# Shaping a nanobody against a UPF0250 protein

Near the end of this target's chain, a lysine projects from a beta strand. Its side chain offers a binder two kinds of chemistry: a greasy stem to lean on and a positive tip to pair with. Nearby lie exposed hydrophobic side chains and, across the sheet, a loop rich in serine. The target is the UPF0250 protein KA049_00085, from Betaproteobacteria.

Target sequence: MTTPNNPPSALEELMEFPCDFNLKVMGYNQPELVSEVCAIIAANCSDFDPEGNVTTRASSSAKYVALTVMMRAESKAQLDVIYQALHNHPLVKITL

Starting nanobody: QVQLVQSGGGLVQAGGSLRLSCAASVRNFIPNFMGWYRQAPGKQRELVADINIFGKIDYADSGKGRFTISRDNAKNTVYLQMNRLKPEDTAVYYCHALVWTEDLLEAWGQGTQVTVSS

Structure prediction before any mutation:
């Protein structure tokens, strides 16, 4: 995903799969945020291992946490499913 | 550095309305996430409402149905319209913003007093 709005699909068709992808997720700093985000990714990535592929950073107030998740993206359809599931998650505030 | 300039607030009788505004001063960035918190005397600062850059909104239960958050991305400004105010809404209200590019930058406004008299 290289643009935030929904442009014509031609831009999405320029992505070459498979590729390494850094998924950025931020949400409320609750105990289950990281595990639930990782569960969404693992359900859609056959070889995902959160050990060594997830870094976290708390906001200065510690009310929010930002995750950078390294994953292997195999298709646009895969990424769309992951982004939609994250968008619908009540603890997730934004995905990039 | 992100700076937040709040306006609005003040004294209002129960049942009245107030609109809070908060403009973010950032160089060529739109805050990914903005919101409002409040803190009553002797209580912890609590979320009131937040909104992301794409318009996804969450409301805390205390103001749900009475408060409306909105944002104007062109002005980097977030608003909180508070209707049917109750004495329990009396608090200092804080604007909040997050900008995530290479770094995660978090900023808070200095706060504005909202006092709702019975």
């Amino acid at each position: 995903m290289t643009t935030p709005n929904n442009p014509p699909s031609a831009l999405e068709e320029l992505m070459e799969f498979p590729c390494d992808f850094n998924l950025k997720v931020m949400g409320y700093n609750q105990p289950e945020l990281v595990s639930e985000v990782c569960a969404i990714i693992a359900a859609n990535c056959s070889d995902f291992d959160p050990e060594g592929n997830v870094t976290t950073r708390a906001s200065s107030s510690a009310k929010y946490v930002a995750l950078t998740v390294m994953m292997r993206a195999e298709s646009k359809a895969q990424l769309d499913v992951i982004y939609q599931a994250l968008h619908n998650h009540p603890l997730v505030k934004i995905t990039l | 550095q992100v700076q937040l300039v709040q306006s609005g607030g003040g004294l209002v009788q129960a049942g009245g309305s107030l609109r809070l505004s908060c403009a973010a001063s950032v160089r060529n960035f739109i805050p990914n996430f903005m919101g409002w918190y409040r803190q009553a005397p002797g209580k912890q600062r609590e979320l009131v409402a937040d909104i992301n850059i794409f318009g996804k909104i969450d409301y805390a239960d205390s103001g749900k149905g009475r408060f409306t958050i909105s944002r104007d991305n062109a002005k980097n400004t977030v608003y909180l319209q508070m209707n049917r105010l109750k004495p329990e809404d009396t608090a200092v209200y804080y604007c909040h913003a997050l900008v995530w590019t290479e770094d995660l930058l978090e900023a808070w406004g200095q706060g504005t007093q909202v006092t709702v008299s019975s």

All structures here are computed, and whether a mutation helps or hurts binding is a prediction that no experiment has checked. Residues are numbered sequentially along each chain, without an antibody scheme. Each round mutates the parent, meaning the best design so far.

## The sheet face and the serine loop

At the start, the binder's Phe33, in CDR1, rests on the target's Met26, Tyr64 and Lys93, the lysine introduced above. From CDR2, Asp50 and Asp58 form salt bridges with that lysine. From CDR3, Glu106 reaches the target loop of Ser59, Ser60 and Ser61.

Round 1, F33L/E106F, comes out far behind in the prediction. The variant has no reliable placement on the target, so only the old contacts offer clues. The binder's Glu106 accepts hydrogen bonds from serine side chains and backbone, which phenylalanine cannot replace, while leucine at 33 gives up a flat packing surface.

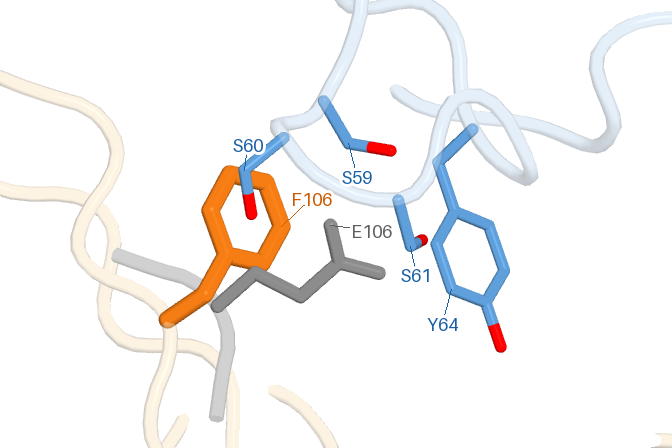
E106F beside target Ser59, Ser60 and Ser61, with the old side chain in gray, the new one in orange and target residues in blue. These views use one predicted model apiece and draw its polar contacts as dashes; the text counts only contacts that most of the models share.

Round 2 tries F33S/F54Y, which is expected to hurt. The binder's Ser33 hydrogen-bonds to target Lys93 but loses the ring's packing, while Tyr54 sits on target Ile94 as Phe54 does in the parent. Binder Leu104 picks up target Met26, apparently too little to make up for the missing ring.

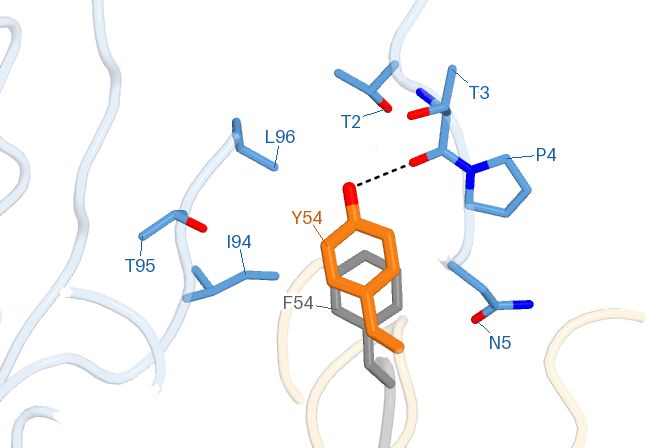
F54Y with target Asn5, Ile94, Thr95 and Leu96.

With H96V/E106V in round 3, the modelled interface deteriorates sharply, and no bound arrangement can be trusted. In the parent, His96 lies against target Tyr64. Valine shortens that reach and, at 106, offers the target's serines no side-chain hydrogen bonds. Either loss could contribute.

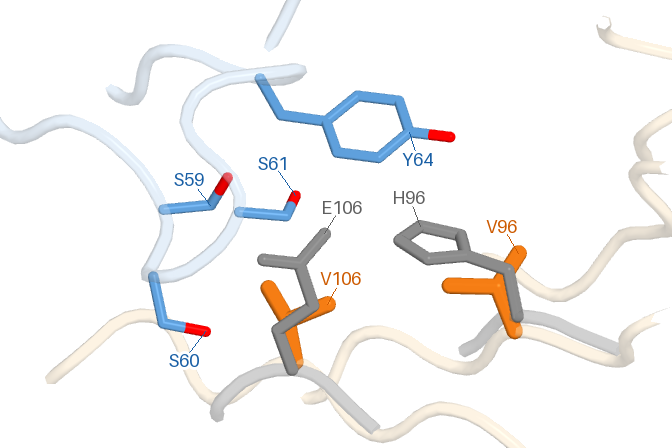
H96V/E106V near target Ser59, Ser60, Ser61 and Tyr64.

Round 4, F54Y/H96T, comes out ahead in the prediction. The binder's ring at 54 moves from target Ile94 to Asn5, and binder Phe33 gains contact with Ile94. The new Thr96 only grazes target Tyr64, suggesting that the histidine's packing is dispensable. These shifts do not reveal which mutation supplies the gain, and both are carried forward.

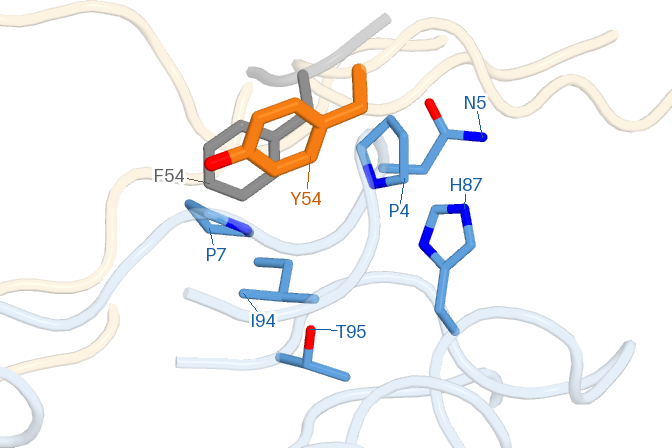
F54Y among target Pro4, Asn5, His87 and Ile94.

## Around the target's Met26 and Lys93

In round 5, I57T/W100V is predicted to be advantageous. Binder position 57 has no lasting target contact before or after. At 100, valine keeps the tryptophan's contacts with target Lys24, Met26 and Leu96 but lets go of Val25 and Ala66.

The surroundings adjust too. Binder Asn52 and Tyr54 take over target Ile94 from binder Asn32 and Phe33, the backbone of binder Thr101 bonds to target Arg57, and binder Lys56 loses its bond to the backbone of target His89. A smaller residue at 100 may let the loops settle differently, though its effect is not isolated. Both mutations join the parent.

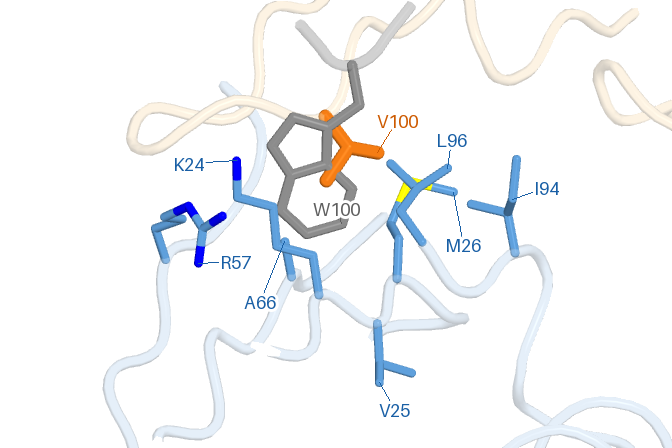
W100V against target Lys24, Met26, Ala66 and Leu96.

Round 6 brings F33W/N52Y, predicted to be severely damaging. The parent's Phe33 fits against target Met26, Tyr64 and Lys93, and its Asn52 bonds to the Lys93 backbone while touching Ile94. Enlarging both binder residues could crowd this patch, but the variant's position is too uncertain to tell.

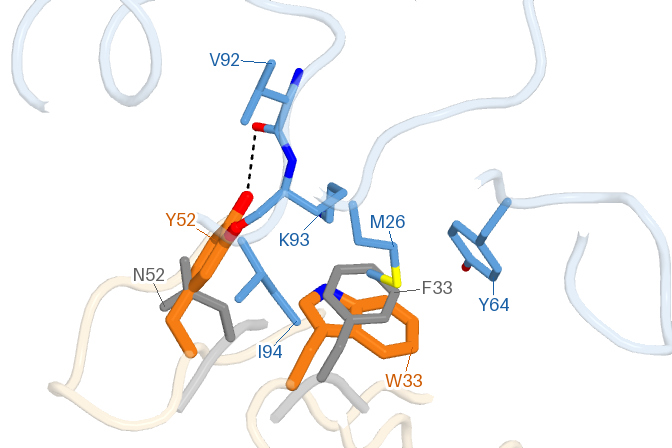
F33W/N52Y with target Met26, Tyr64, Lys93 and Ile94.

D50E/Y54I, in round 7, falls far behind in the prediction, again without a dependable complex. The parent's Asp50 links target Tyr28 and Lys93. Glutamate keeps the charge, but its extra carbon may spoil that geometry. Isoleucine at 54 also removes a ring that, in this parent, meets target Ile94 and Asn6.

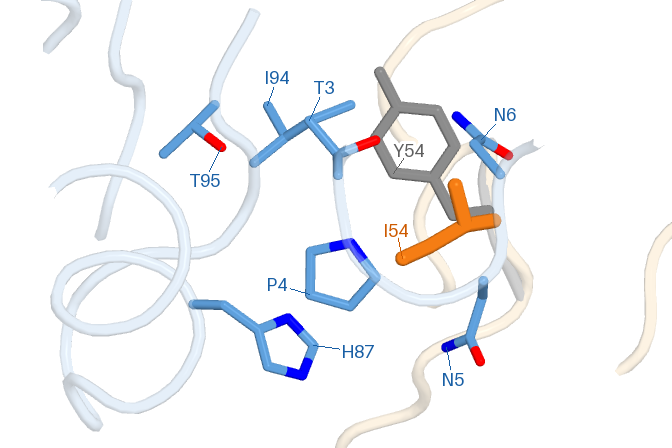
Y54I laid onto the parent's pose, near target Asn5, Asn6 and Ile94.

Round 8 combines F33W/E106L and is expected to hurt badly. The new contacts cannot be read with confidence. Leucine has no way to reproduce binder Glu106's hydrogen bonds to the serine loop, and tryptophan may be too bulky for the space beside target Met26.

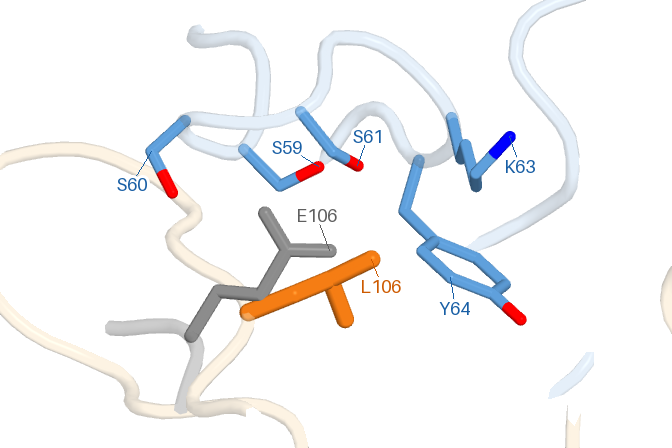
E106L on the parent's pose, beside target Ser59, Ser60, Ser61 and Lys63.

## CDR3 and the strands beneath the loops

The modelled interface deteriorates with round 9's V100M/E102P. The binder's Met100 reaches farther, adding target Ile94. Pro102 keeps a backbone hydrogen bond to target Arg57 but forfeits the glutamate's salt bridge with target Lys24. Elsewhere, binder Lys56, Thr101 and Leu104 lose contacts with target His87, Arg57 and Tyr64, respectively. The lost charge or a stiffer loop may outweigh the extra packing.

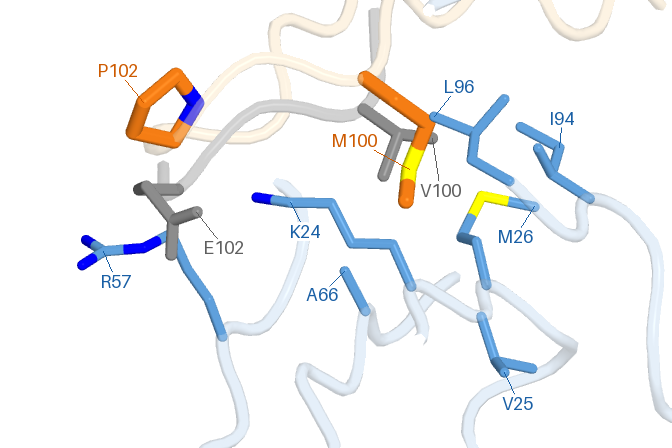
V100M/E102P with target Lys24, Met26, Arg57 and Ile94.

Round 10, Y54P/E102G, is predicted to be very damaging. The binder's Pro54 makes no stable contact, and Gly102 only brushes target Lys24, without the salt bridge or the bond to target Arg57. Binder Asn32 and Phe33 move onto target Ile94, but Phe33 and Leu98 both come off target Met26, suggesting that the disturbance reaches the centre of the interface.

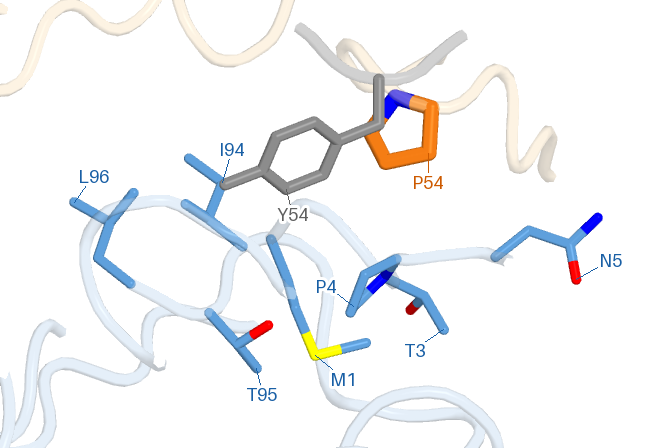
Y54P near target Asn5, Ile94, Thr95 and Leu96.

In round 11, F33V/L104A lands far behind in the prediction. The parent's Leu104 spans target Met26, Ser59, Tyr64, Val65 and Ala66, whereas alanine scarcely reaches Met26 and Ser59. Binder Val33 likewise just skims target Lys93 and Ile94. A salt bridge appears between binder Asp103 and target Arg57, but it seems a poor exchange for so much hydrophobic packing.

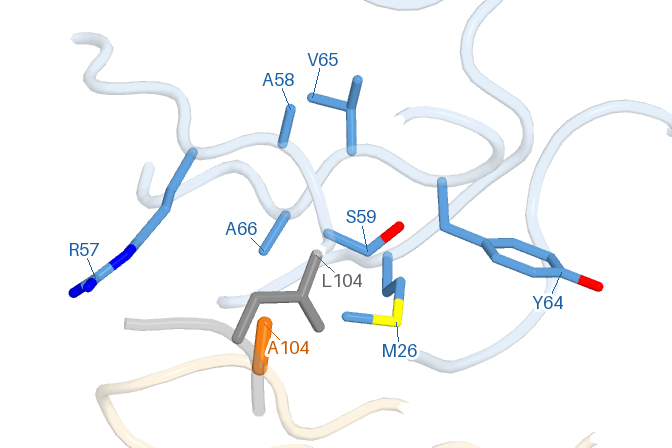
L104A over target Met26, Ser59, Tyr64 and Ala66.

## The target's last strand

Round 12 makes D50N/T101A, a pair expected to hurt. The binder's Ala101 retains the backbone bond to target Arg57. Asn50 still hydrogen-bonds to target Tyr28 but, being neutral, loses the salt bridge with target Lys93. That is a plausible cause, although packing also shifts, with binder Tyr54 leaving target Ile94 as Asn32 and Phe33 arrive there.

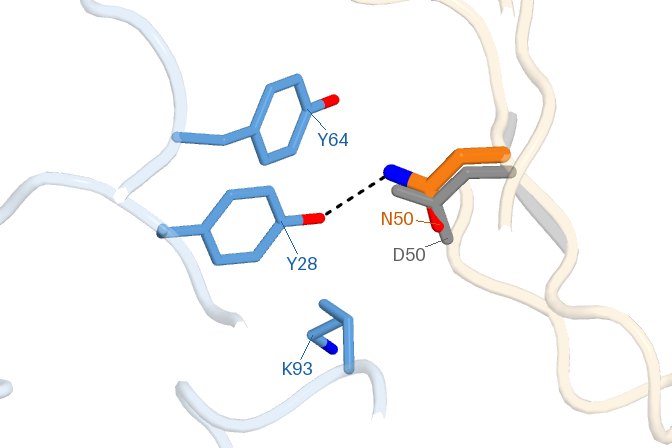
D50N beside target Tyr28, Tyr64 and Lys93.

With N32D/Y54F in round 13, the modelled interface improves. Binder position 32 goes from a glancing touch to packing against target Leu96. The restored Phe54 gives up the tyrosine's contact with target Asn6, hydrogen bond included, and covers both Ile94 and Leu96. Better burial of this hydrophobic strand may explain the gain, since the new aspartate shows no salt bridge. Both mutations pass into the parent.

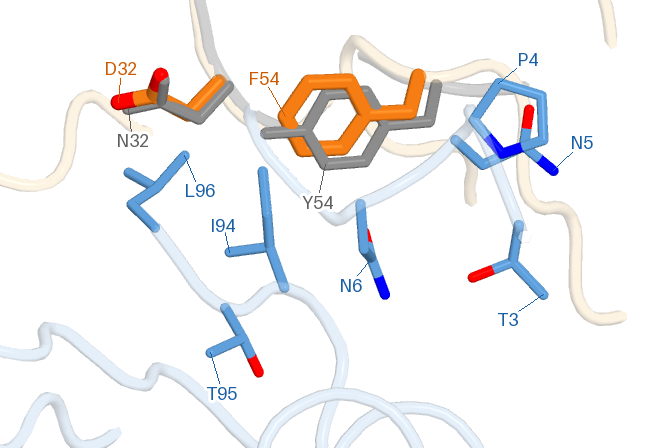
N32D/Y54F with target Asn6, Ile94 and Leu96.

Round 14, F54R/T101S, is expected to hurt greatly. Neither new residue holds a steady contact, so the ring's packing on target Ile94 and Leu96 disappears along with position 101's backbone bond to target Arg57. A charged arginine probably suits that greasy patch poorly. Binder Val100 also trades target Lys24 for Ile94, and binder Leu104 leaves target Met26.

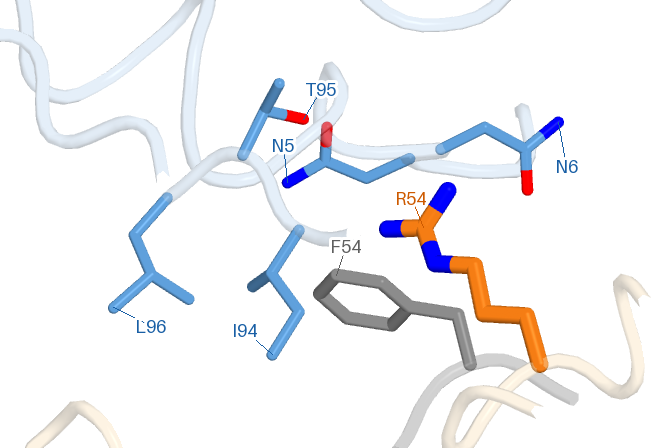
F54R near target Asn5, Asn6, Ile94 and Leu96.

## The hydrophobic centre and its polar rim

V100W/E102P puts round 15 far behind in the prediction. Tryptophan at binder position 100 adds target Val25, Ala66 and Leu67, yet binder Leu104 loses target Met26, Ala58 and Tyr64. Proline again removes the salt bridge to target Lys24. Extra bulk may displace neighbouring packing, but as in round 9, its effect cannot be separated from the proline's.

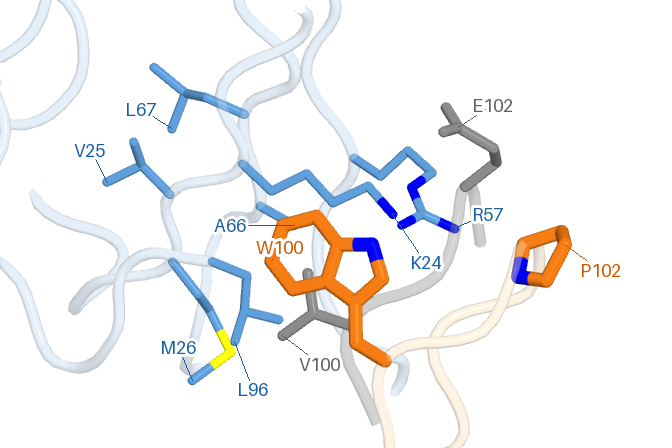
V100W/E102P among target Lys24, Met26, Arg57, Ala66 and Leu67.

In round 16, D58W/E106N is predicted to be highly damaging, and no credible binding geometry emerges. The binder gives up Asp58's salt bridge to target Lys93. Asparagine at 106 is polar, but it is shorter than glutamate and uncharged, so it may fail to span the serine loop.

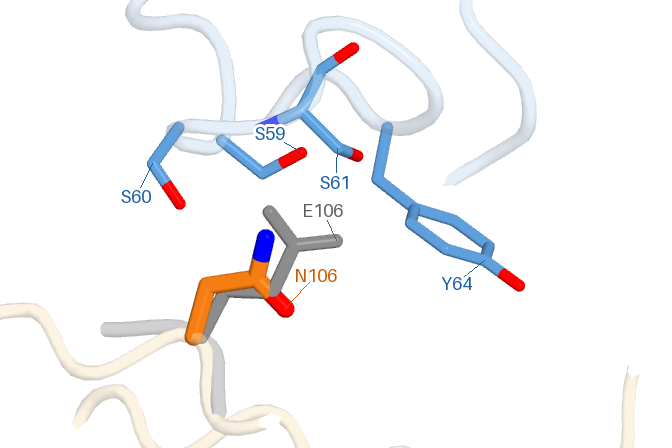
E106N placed on the parent's pose, with target Ser59, Ser60 and Ser61.

Round 17 introduces N52L/L104H, and the modelled interface deteriorates steeply. The variant's orientation is unresolved, leaving chemistry as the guide. Leucine cannot copy binder Asn52's side-chain bond to the backbone of target Lys93, and histidine puts a polar ring where leucine lies against target Met26 and Tyr64.

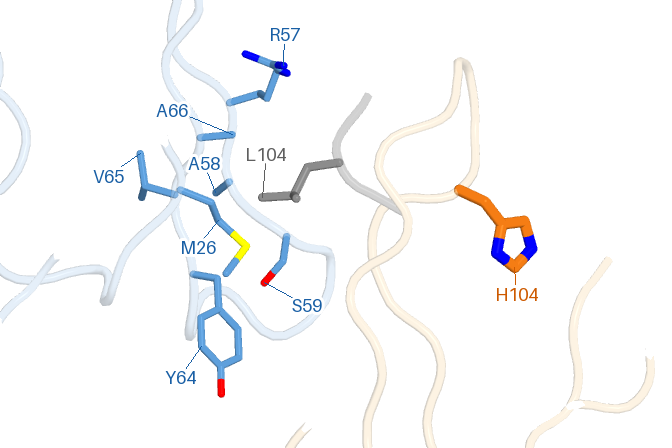
L104H overlaid on the parent's pose, near target Met26, Ala58, Tyr64 and Ala66.

## The whole interface

The best design is the one from round 13, which comes out far ahead of the start in the prediction and has a confidently modelled interface. It carries N32D/I57T/H96T/W100V, with position 54 back at its original phenylalanine.

Final nanobody: QVQLVQSGGGLVQAGGSLRLSCAASVRNFIPDFMGWYRQAPGKQRELVADINIFGKTDYADSGKGRFTISRDNAKNTVYLQMNRLKPEDTAVYYCTALVVTEDLLEAWGQGTQVTVSS

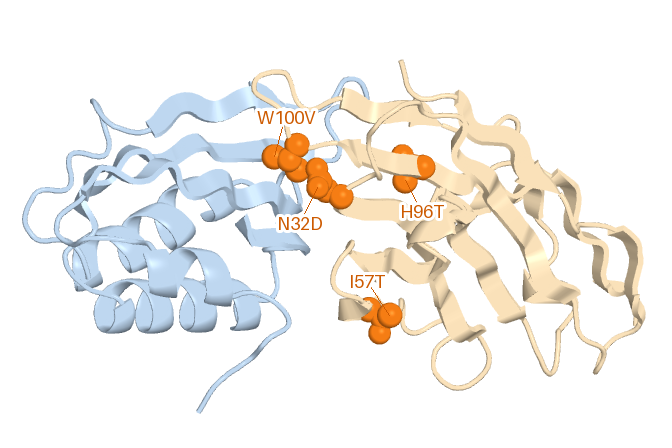
The final complex, with the target in pale blue, the binder in pale orange and side chains that differ from the start as orange spheres.

Because every round changes two residues, the preferences of single positions are inferences. At the centre, the predictions favor close-fitting hydrophobic cover over target Met26 and its neighbours, supplied by binder Phe33, Leu98, Leu104 and a compact Val100. Along the target's last strand, they favor binder Phe54 on Ile94 and Leu96, with Asp32 alongside. Tyrosine at 54 also appears workable.

Around that centre, they favor well-matched polar partners. Binder Asp50 and Asp58 meet the charge of target Lys93, while binder Asn52 bonds to its backbone. Binder Glu102 pairs with target Lys24, the CDR3 backbone holds target Arg57, and binder Glu106 engages the serine loop.

The predictions argue against removing those acids, shrinking or enlarging binder Phe33, making Leu104 small or polar, dropping the aromatic ring at 54, or combining a bulky residue at 100 with proline at 102. What they favor is a snug hydrophobic middle, bordered by acidic side chains of suitable length.